Side-chain edits to a minibinder against a bacterial molybdenum carrier

An isoleucine on a strand of this bacterial molybdenum carrier offered a binder both a nonpolar side chain and an accessible backbone. On one side lay a helix bearing a glutamate and a valine, and on the other a helix bearing two arginines. Every structure and binding outcome here came from prediction, and nothing was measured.

Target sequence: MVSLLNRIVSGGQTGVDRGALDAALEMQFPCGGWCPAGRLAEDGPIPDRYPLTELPNAGYEERTLQNLLDTDGTVVIHFGSLSGGTLETCEWCVARGKPVKIIDAATTLQAAAAEEIGRFVERYNIETLNVAGPRASKAPQAQQYAREAVTLMLERYVMPFLK

Starting 82-residue minibinder: SREEARAELKAELQEALLELIALLKNGELDKDAASEKRVVVLFALQLIEKEDDPDLDESIDWDKYAEDVEEAREVLEEVKAR

Folding the sequences together gives this model.
Amino acid sequence: MVSLLNRIVSGGQTGVDRGALDAALEMQFPCGGWCPAGRLAEDGPIPDRYPLTELPNAGYEERTLQNLLDTDGTVVIHFGSLSGGTLETCEWCVARGKPVKIIDAATTLQAAAAEEIGRFVERYNIETLNVAGPRASKAPQAQQYAREAVTLMLERYVMPFLK
Amino acid sequence: SREEARAELKAELQEALLELIALLKNGELDKDAASEKRVVVLFALQLIEKEDDPDLDESIDWDKYAEDVEEAREVLEEVKAR
Repeated sequence: MVSLLNRIVSGGQTGVDRGALDAALEMQFPCGGWCPAGRLAEDGPIPDRYPLTELPNAGYEERTLQNLLDTDGTVVIHFGSLSGGTLETCEWCVARGKPVKIIDAATTLQAAAAEEIGRFVERYNIETLNVAGPRASKAPQAQQYAREAVTLMLERYVMPFLK
Repeated sequence: SREEARAELKAELQEALLELIALLKNGELDKDAASEKRVVVLFALQLIEKEDDPDLDESIDWDKYAEDVEEAREVLEEVKAR
């Protein structure tokens, strides 16, 4: 098997966004994405170690939309009920014809999520993967879950098979 | 064919989702009810994507799948009847 995945993208918010970026950085895997003007996040400016680009004159919604448009597919991780901005992201993917994979972390262990994401990346020949989900204030476990799931996905289903 | 039926259902569910979003945006649908209906349709679309997987997933609970898809069809009909 050969994986085409070469970049992890997120918006830099606490929670799922940062978990995905943390995983990529720890694995020395390329990552990036658009963040709001001013590097806004709920806990203050996004730390400079995250290699994000400010989207001019944009807030959370605009950069979320731009990230899913600029990537080949999106994985959305949620925790129980699906609502708010996380639900909106799923709907934007459908409305824009972008592949989307939805994972309920409340019922899916990180190793199973990693396999699902790996199969999604393979099925849709994804080169750039956007990762989205709730911020830490909505789901305190979100950052660690996403970090672990994305680390396992990269370690088991992507990096051994890079061309 | 089965593949043609699935493609048609996928298109209908995508259209239903877009209609629900438009109704919410126009204030024609209660916010809480709109959220539930959108999630039902969205999850049915995810199940159809699993069926389209070239590596057949034999772990799919087809009875549960049929129930979830029917629930989404009911949402579509409810929206159209408005």

Each round edited the running best, initially this starting design. All edits were to the binder and came in pairs, so neither partner's effect was isolated.

Round 1 made Leu24→Lys/Asp52→Glu. Leu24 had no stable target contact, while the backbone of Asp52, ending the second helix, hydrogen-bonded to target Arg123. Carrying these edits, the binder was predicted to be stronger, and both were kept. Glu52 retained the hydrogen bond and added a salt bridge to Arg123, plausibly through its longer reach. Lys24 found no steady partner in this model.

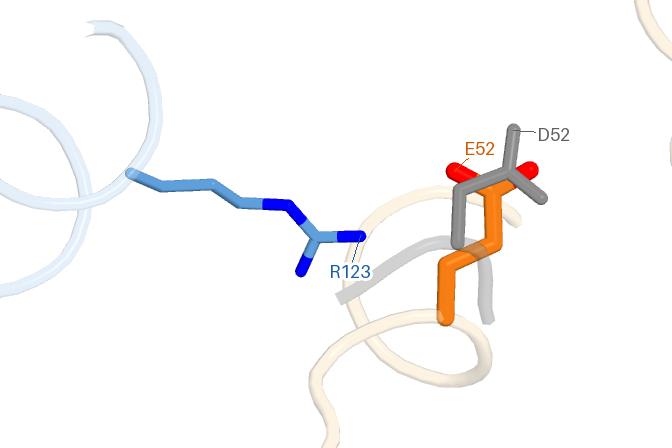
Asp52→Glu beside target Arg123, with the old side chain gray, the new one orange and target residues blue. The close-ups each come from a single predicted structure, whose polar contacts are dashed; the text counts only contacts that most of the models share.

Round 2 tried Leu18→Val/Ile21→His on the first helix, where Leu18 rested against target Ala95 and Ile21 against target Glu91. The pair seemed to diminish predicted affinity sharply and was dropped. Both replacements only grazed those partners, suggesting that a shorter side chain and a polar ring covered the target helix poorly.

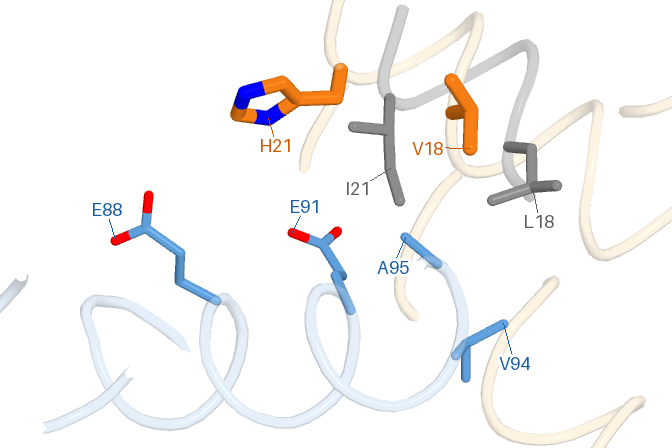
Leu18→Val/Ile21→His with target Glu88, Glu91, Val94 and Ala95.

Round 3 made Ile21→Arg/Leu56→Phe. Ile21 lay against target Glu91, and loop residue Leu56 brushed target Arg119. The change was computed to be unfavorable for binding and was set aside. Arg21 formed a salt bridge with Glu91, while Phe56 made no lasting contact. The new charge pair apparently did not repay the lost packing.

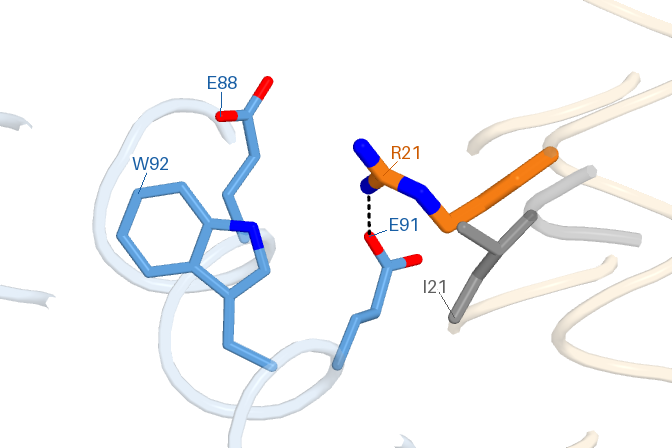
Ile21→Arg with target Glu88, Glu91 and Trp92.

Round 4 introduced Gln46→Met/Pro54→Asp. Gln46, on the second helix, hydrogen-bonded to the backbone of target Val100 and Ile102 and leaned on Ile102; loop residue Pro54 skimmed target Arg123. For this binder, the edits greatly hindered predicted binding and were discarded. The complex could not be modelled reliably. Methionine lacks glutamine's amide, so losing the hydrogen bonds to the strand was a likely cause.

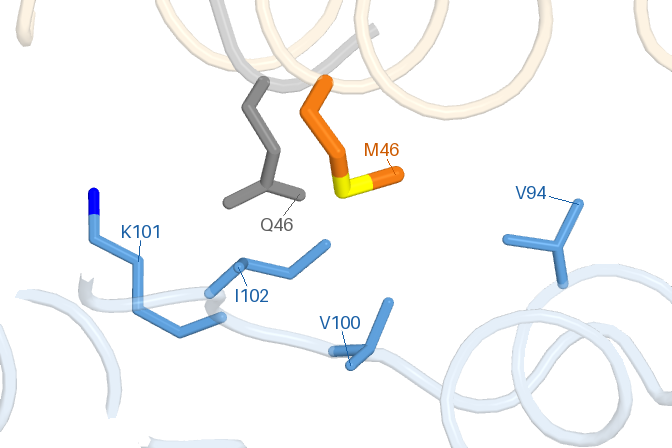
Gln46→Met with target Val94, Val100, Lys101 and Ile102.

Round 5 tested Gln14→Trp/Glu52→Arg. Gln14, on the first helix, just reached target Val94, and Glu52 paired with target Arg123. The edits markedly weakened modelled binding and were not kept. No dependable placement emerged, though Arg52 may have repelled Arg123, and tryptophan may have crowded the interface edge.

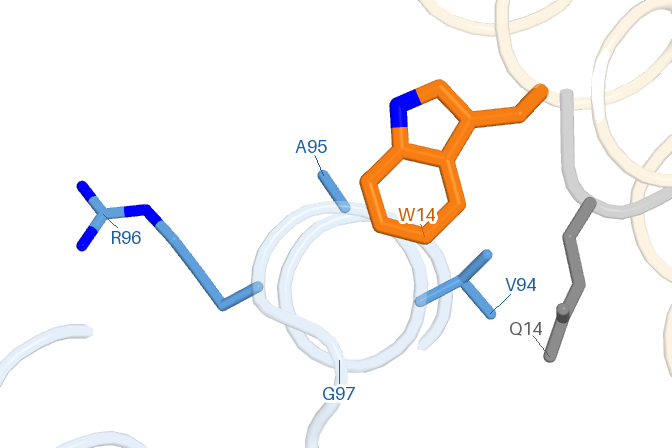
Gln14→Trp with target Val94, Ala95, Arg96 and Gly97.

Round 6 made Leu17→Trp/Asp53→Lys. Leu17, on the first helix, sat against target Val94, while loop residue Asp53 lightly touched target Arg119 and Arg123. With this pair, the binder was expected to be far weaker than the running best, which stood. Its position on the target was uncertain. Excess bulk at Val94 and a positive charge beside two arginines were both plausible faults.

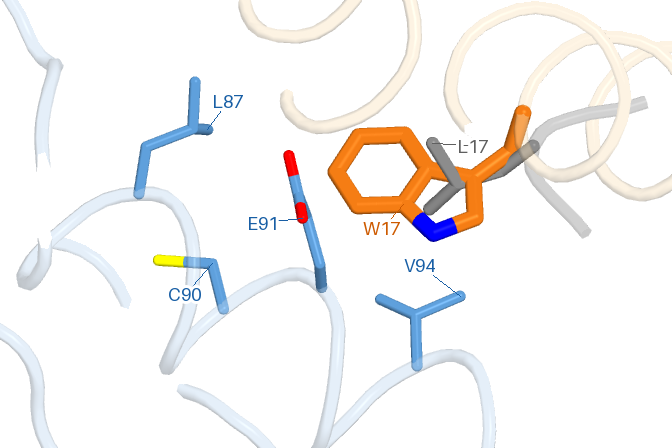
Leu17→Trp with target Leu87, Cys90, Glu91 and Val94.

Round 7 tried Leu17→Phe/Glu49→Lys. Leu17 contacted target Val94, and Glu49, on the second helix, hydrogen-bonded to target Tyr124. The edits appeared to reduce computed affinity steeply and were dropped. There was no trustworthy complex to inspect, but lysine cannot accept a hydrogen bond as glutamate does, and the ring may have fitted badly.

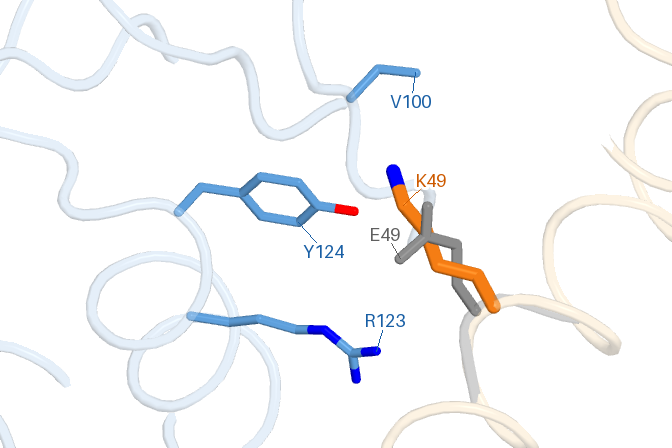
Glu49→Lys, laid onto the earlier design's pose, with target Val100, Arg123 and Tyr124.

Round 8 introduced Leu42→Phe/Asp55→Glu. Leu42, midway along the second helix, nestled against target Cys90 and Ile102; loop residue Asp55 grazed target Arg119. The pair was unfavorable for predicted binding and was rejected. Phe42 additionally reached target Leu87, Glu91 and Val94, and Glu55 brushed target Arg123. However, the binder shifted, and its Leu17, Ile21 and Val39 each lost a packing partner, as though the ring had displaced them.

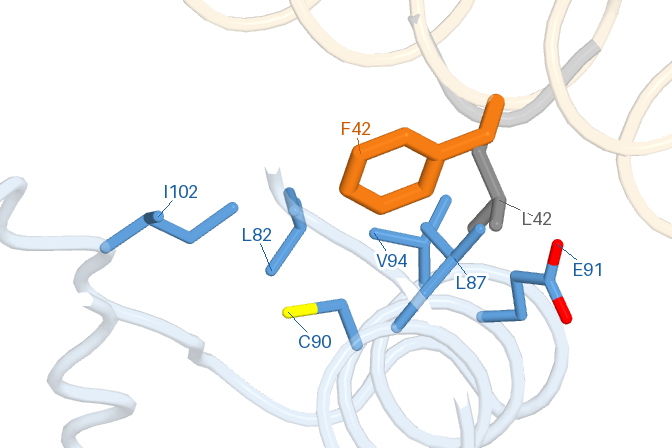
Leu42→Phe, with the old binder laid onto the new pose, near target Leu87, Cys90, Glu91, Val94 and Ile102.

Round 9 made Ser35→Phe/Asp55→Glu. Ser35, early in the second helix, had marginal contact with target Leu87, as Asp55 had with target Arg119. In the prediction, these edits hindered binding, and neither was retained. Phe35 settled against target Ser83 and Leu87, and Glu55 against Arg119. These added contacts did not explain the decline.

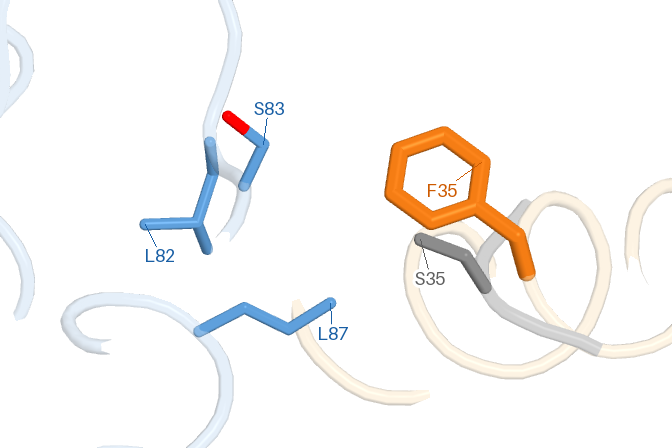
Ser35→Phe with target Leu82, Ser83 and Leu87.

Round 10 tested Ile21→Lys/Asp53→Trp. Ile21 rested on target Glu91, and Asp53 skimmed target Arg119 and Arg123. The edits were predicted to weaken binding severely and were discarded. No reliable arrangement was found. Removing branched nonpolar packing, or an acid near the arginines, could have been responsible.

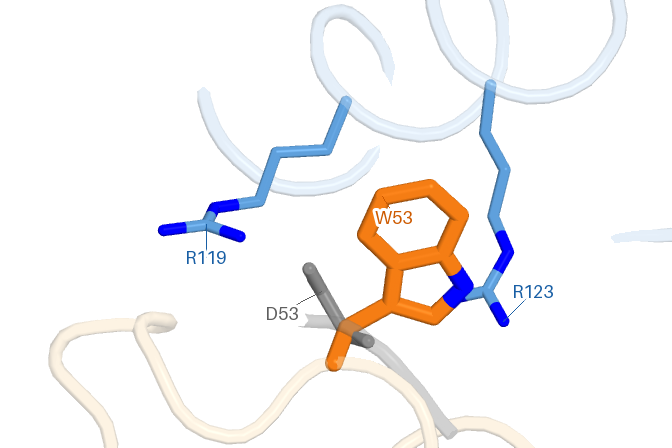
Asp53→Trp, laid onto the earlier design's pose, with target Arg119 and Arg123.

Round 11 tried Leu42→Met/Pro54→Asp. Leu42 contacted target Cys90 and Ile102, and Pro54 just reached target Arg123. Carrying both, the binder was modelled as weaker than the running best, which stayed. Met42 added contacts with target Glu91 and Val94, and Asp54 formed a salt bridge with target Arg119, but binder Glu52 lost its backbone hydrogen bond to Arg123. Proline's rigidity may have helped position that backbone.

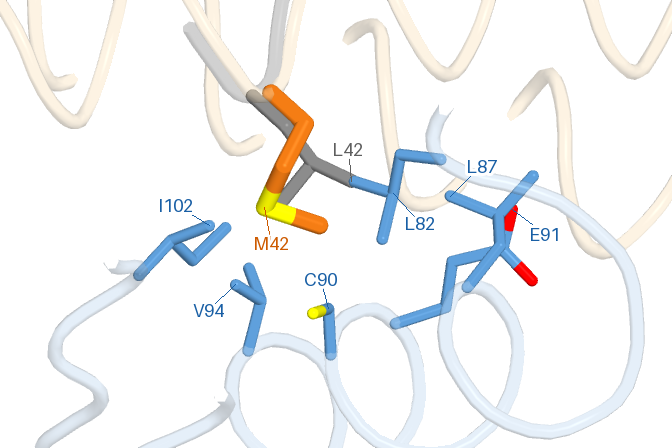
Leu42→Met with target Cys90, Glu91, Val94 and Ile102.

Round 12 made Asp55→Phe/Asp57→Ala in the loop. Asp55 lightly touched target Arg119, and Asp57 had no consistent contact. The pair seemed to enhance predicted affinity greatly and was carried forward. Phe55 lay against Arg119, a plausible gain because aromatic rings pair well with arginine's flat, charged end. Binder Leu18 traded target Ala95 for Val94, which binder Ile21 also reached, although Glu52 lost its backbone hydrogen bond to the target.

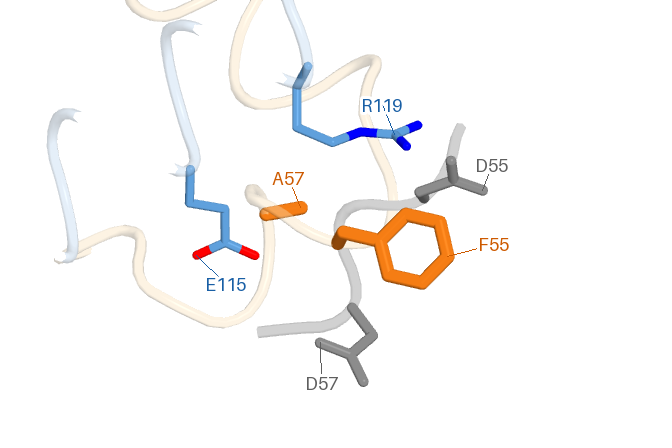
Asp55→Phe/Asp57→Ala with target Glu115 and Arg119.

Round 13 introduced Ala16→Met/Arg38→Asp. Ala16, on the first helix, had no regular partner, while Arg38, on the second, lay along target Glu91 and formed a salt bridge with it. The change was highly unfavorable for computed binding and was dropped. Met16 stayed unengaged, and Asp38 put a negative charge beside Glu91, making repulsion the likely cause.

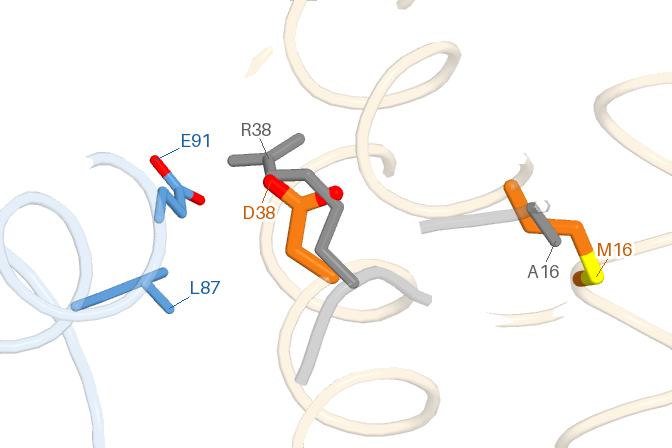
Ala16→Met/Arg38→Asp with target Leu87 and Glu91.

Round 14 tested Arg38→Leu/Ile60→Val. Arg38 held its salt bridge to target Glu91, and loop residue Ile60 had no stable contact. For this binder, the edits helped predicted binding, and both were kept. Leu38 still rested on Glu91, and Val60 remained unengaged. Binder Val39 gained target Leu82, while binder Leu42 lost target Cys90. Nonpolar packing at position 38 apparently served without a salt bridge.

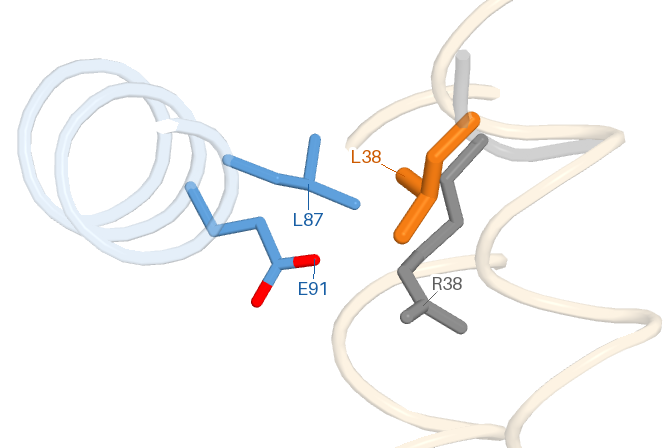
Arg38→Leu with target Leu87 and Glu91.

Round 15 made Lys24→Asn/Glu52→Trp. By then Lys24, on the first helix, lay against target Glu91 in a salt bridge, and Glu52 paired with target Arg123. The edits substantially weakened modelled binding and were rejected. The binder could not be placed with confidence, possibly because both charge pairs were removed together.

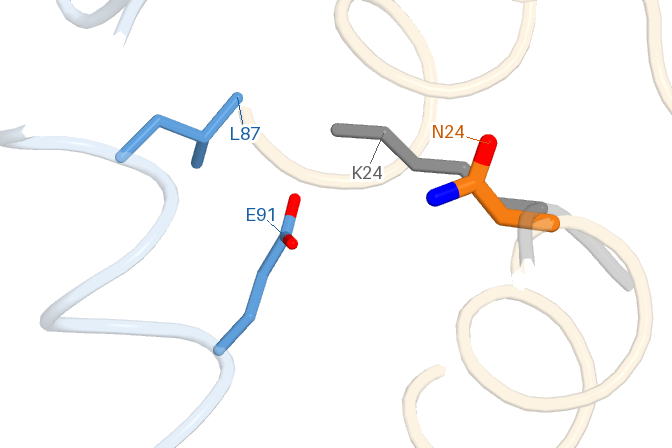
Lys24→Asn, laid onto the earlier design's pose, with target Leu87 and Glu91.

Round 16 tried Leu18→Ile/Phe43→Trp. Leu18 sat against target Val94, and Phe43, on the second helix, against target His78 and Leu82. With these edits, the binder was predicted to be about as strong as the running best, which was retained. Ile18 only grazed Val94, and Trp43 brushed target Ile102 and Asp104. The contacts left it unclear why lighter packing was tolerated.

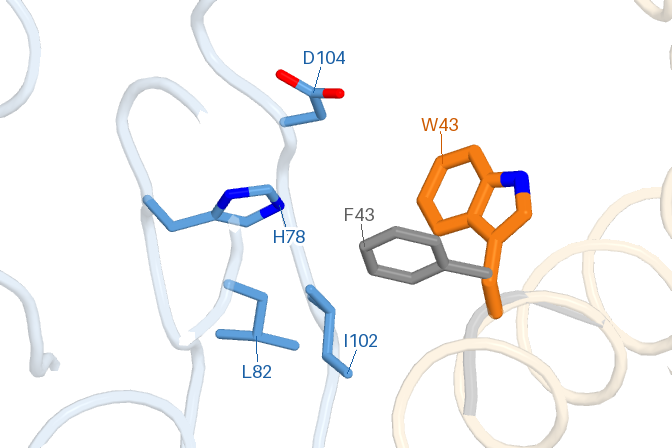
Phe43→Trp with target His78, Leu82, Ile102 and Asp104.

The best design overall came from round 14. It carried Leu24→Lys/Arg38→Leu/Asp52→Glu/Asp55→Phe/Asp57→Ala/Ile60→Val and was predicted to bind far better than the start, with a confidently modelled interface.

Final sequence: SREEARAELKAELQEALLELIALKKNGELDKDAASEKLVVVLFALQLIEKEEDPFLAESVDWDKYAEDVEEAREVLEEVKAR

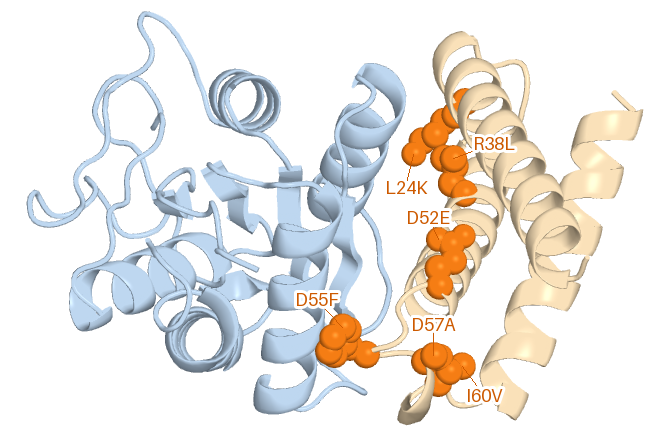
The whole final complex, with the target pale blue, the binder pale orange and side chains that differ from the start as orange spheres.

At the center of the site, the predictions favored binder Gln46 hydrogen-bonding to the target strand and binder Leu42 against target Ile102. Over target Glu91 and Val94, they favored aliphatic side chains at binder positions 17, 18, 21 and 38, with Lys24 supplying a countercharge. Binder Val39 and Phe43 covered target Leu82, though tryptophan at 43 was tolerated alongside isoleucine at 18. Facing target Arg119, Arg123 and Tyr124, the preferred binder had acids at 49, 52 and 53, proline at 54 and phenylalanine at 55.

With the caution that all edits were paired, the predictions argued against aromatic rings at binder positions 14, 17 and 42, polar replacements at 21, an acid at 38, loss of the amide at 46, and positive charges in place of the acids facing the arginine-bearing helix. Extra contacts or a new salt bridge did not reliably improve predicted binding, particularly when existing interactions were lost in exchange.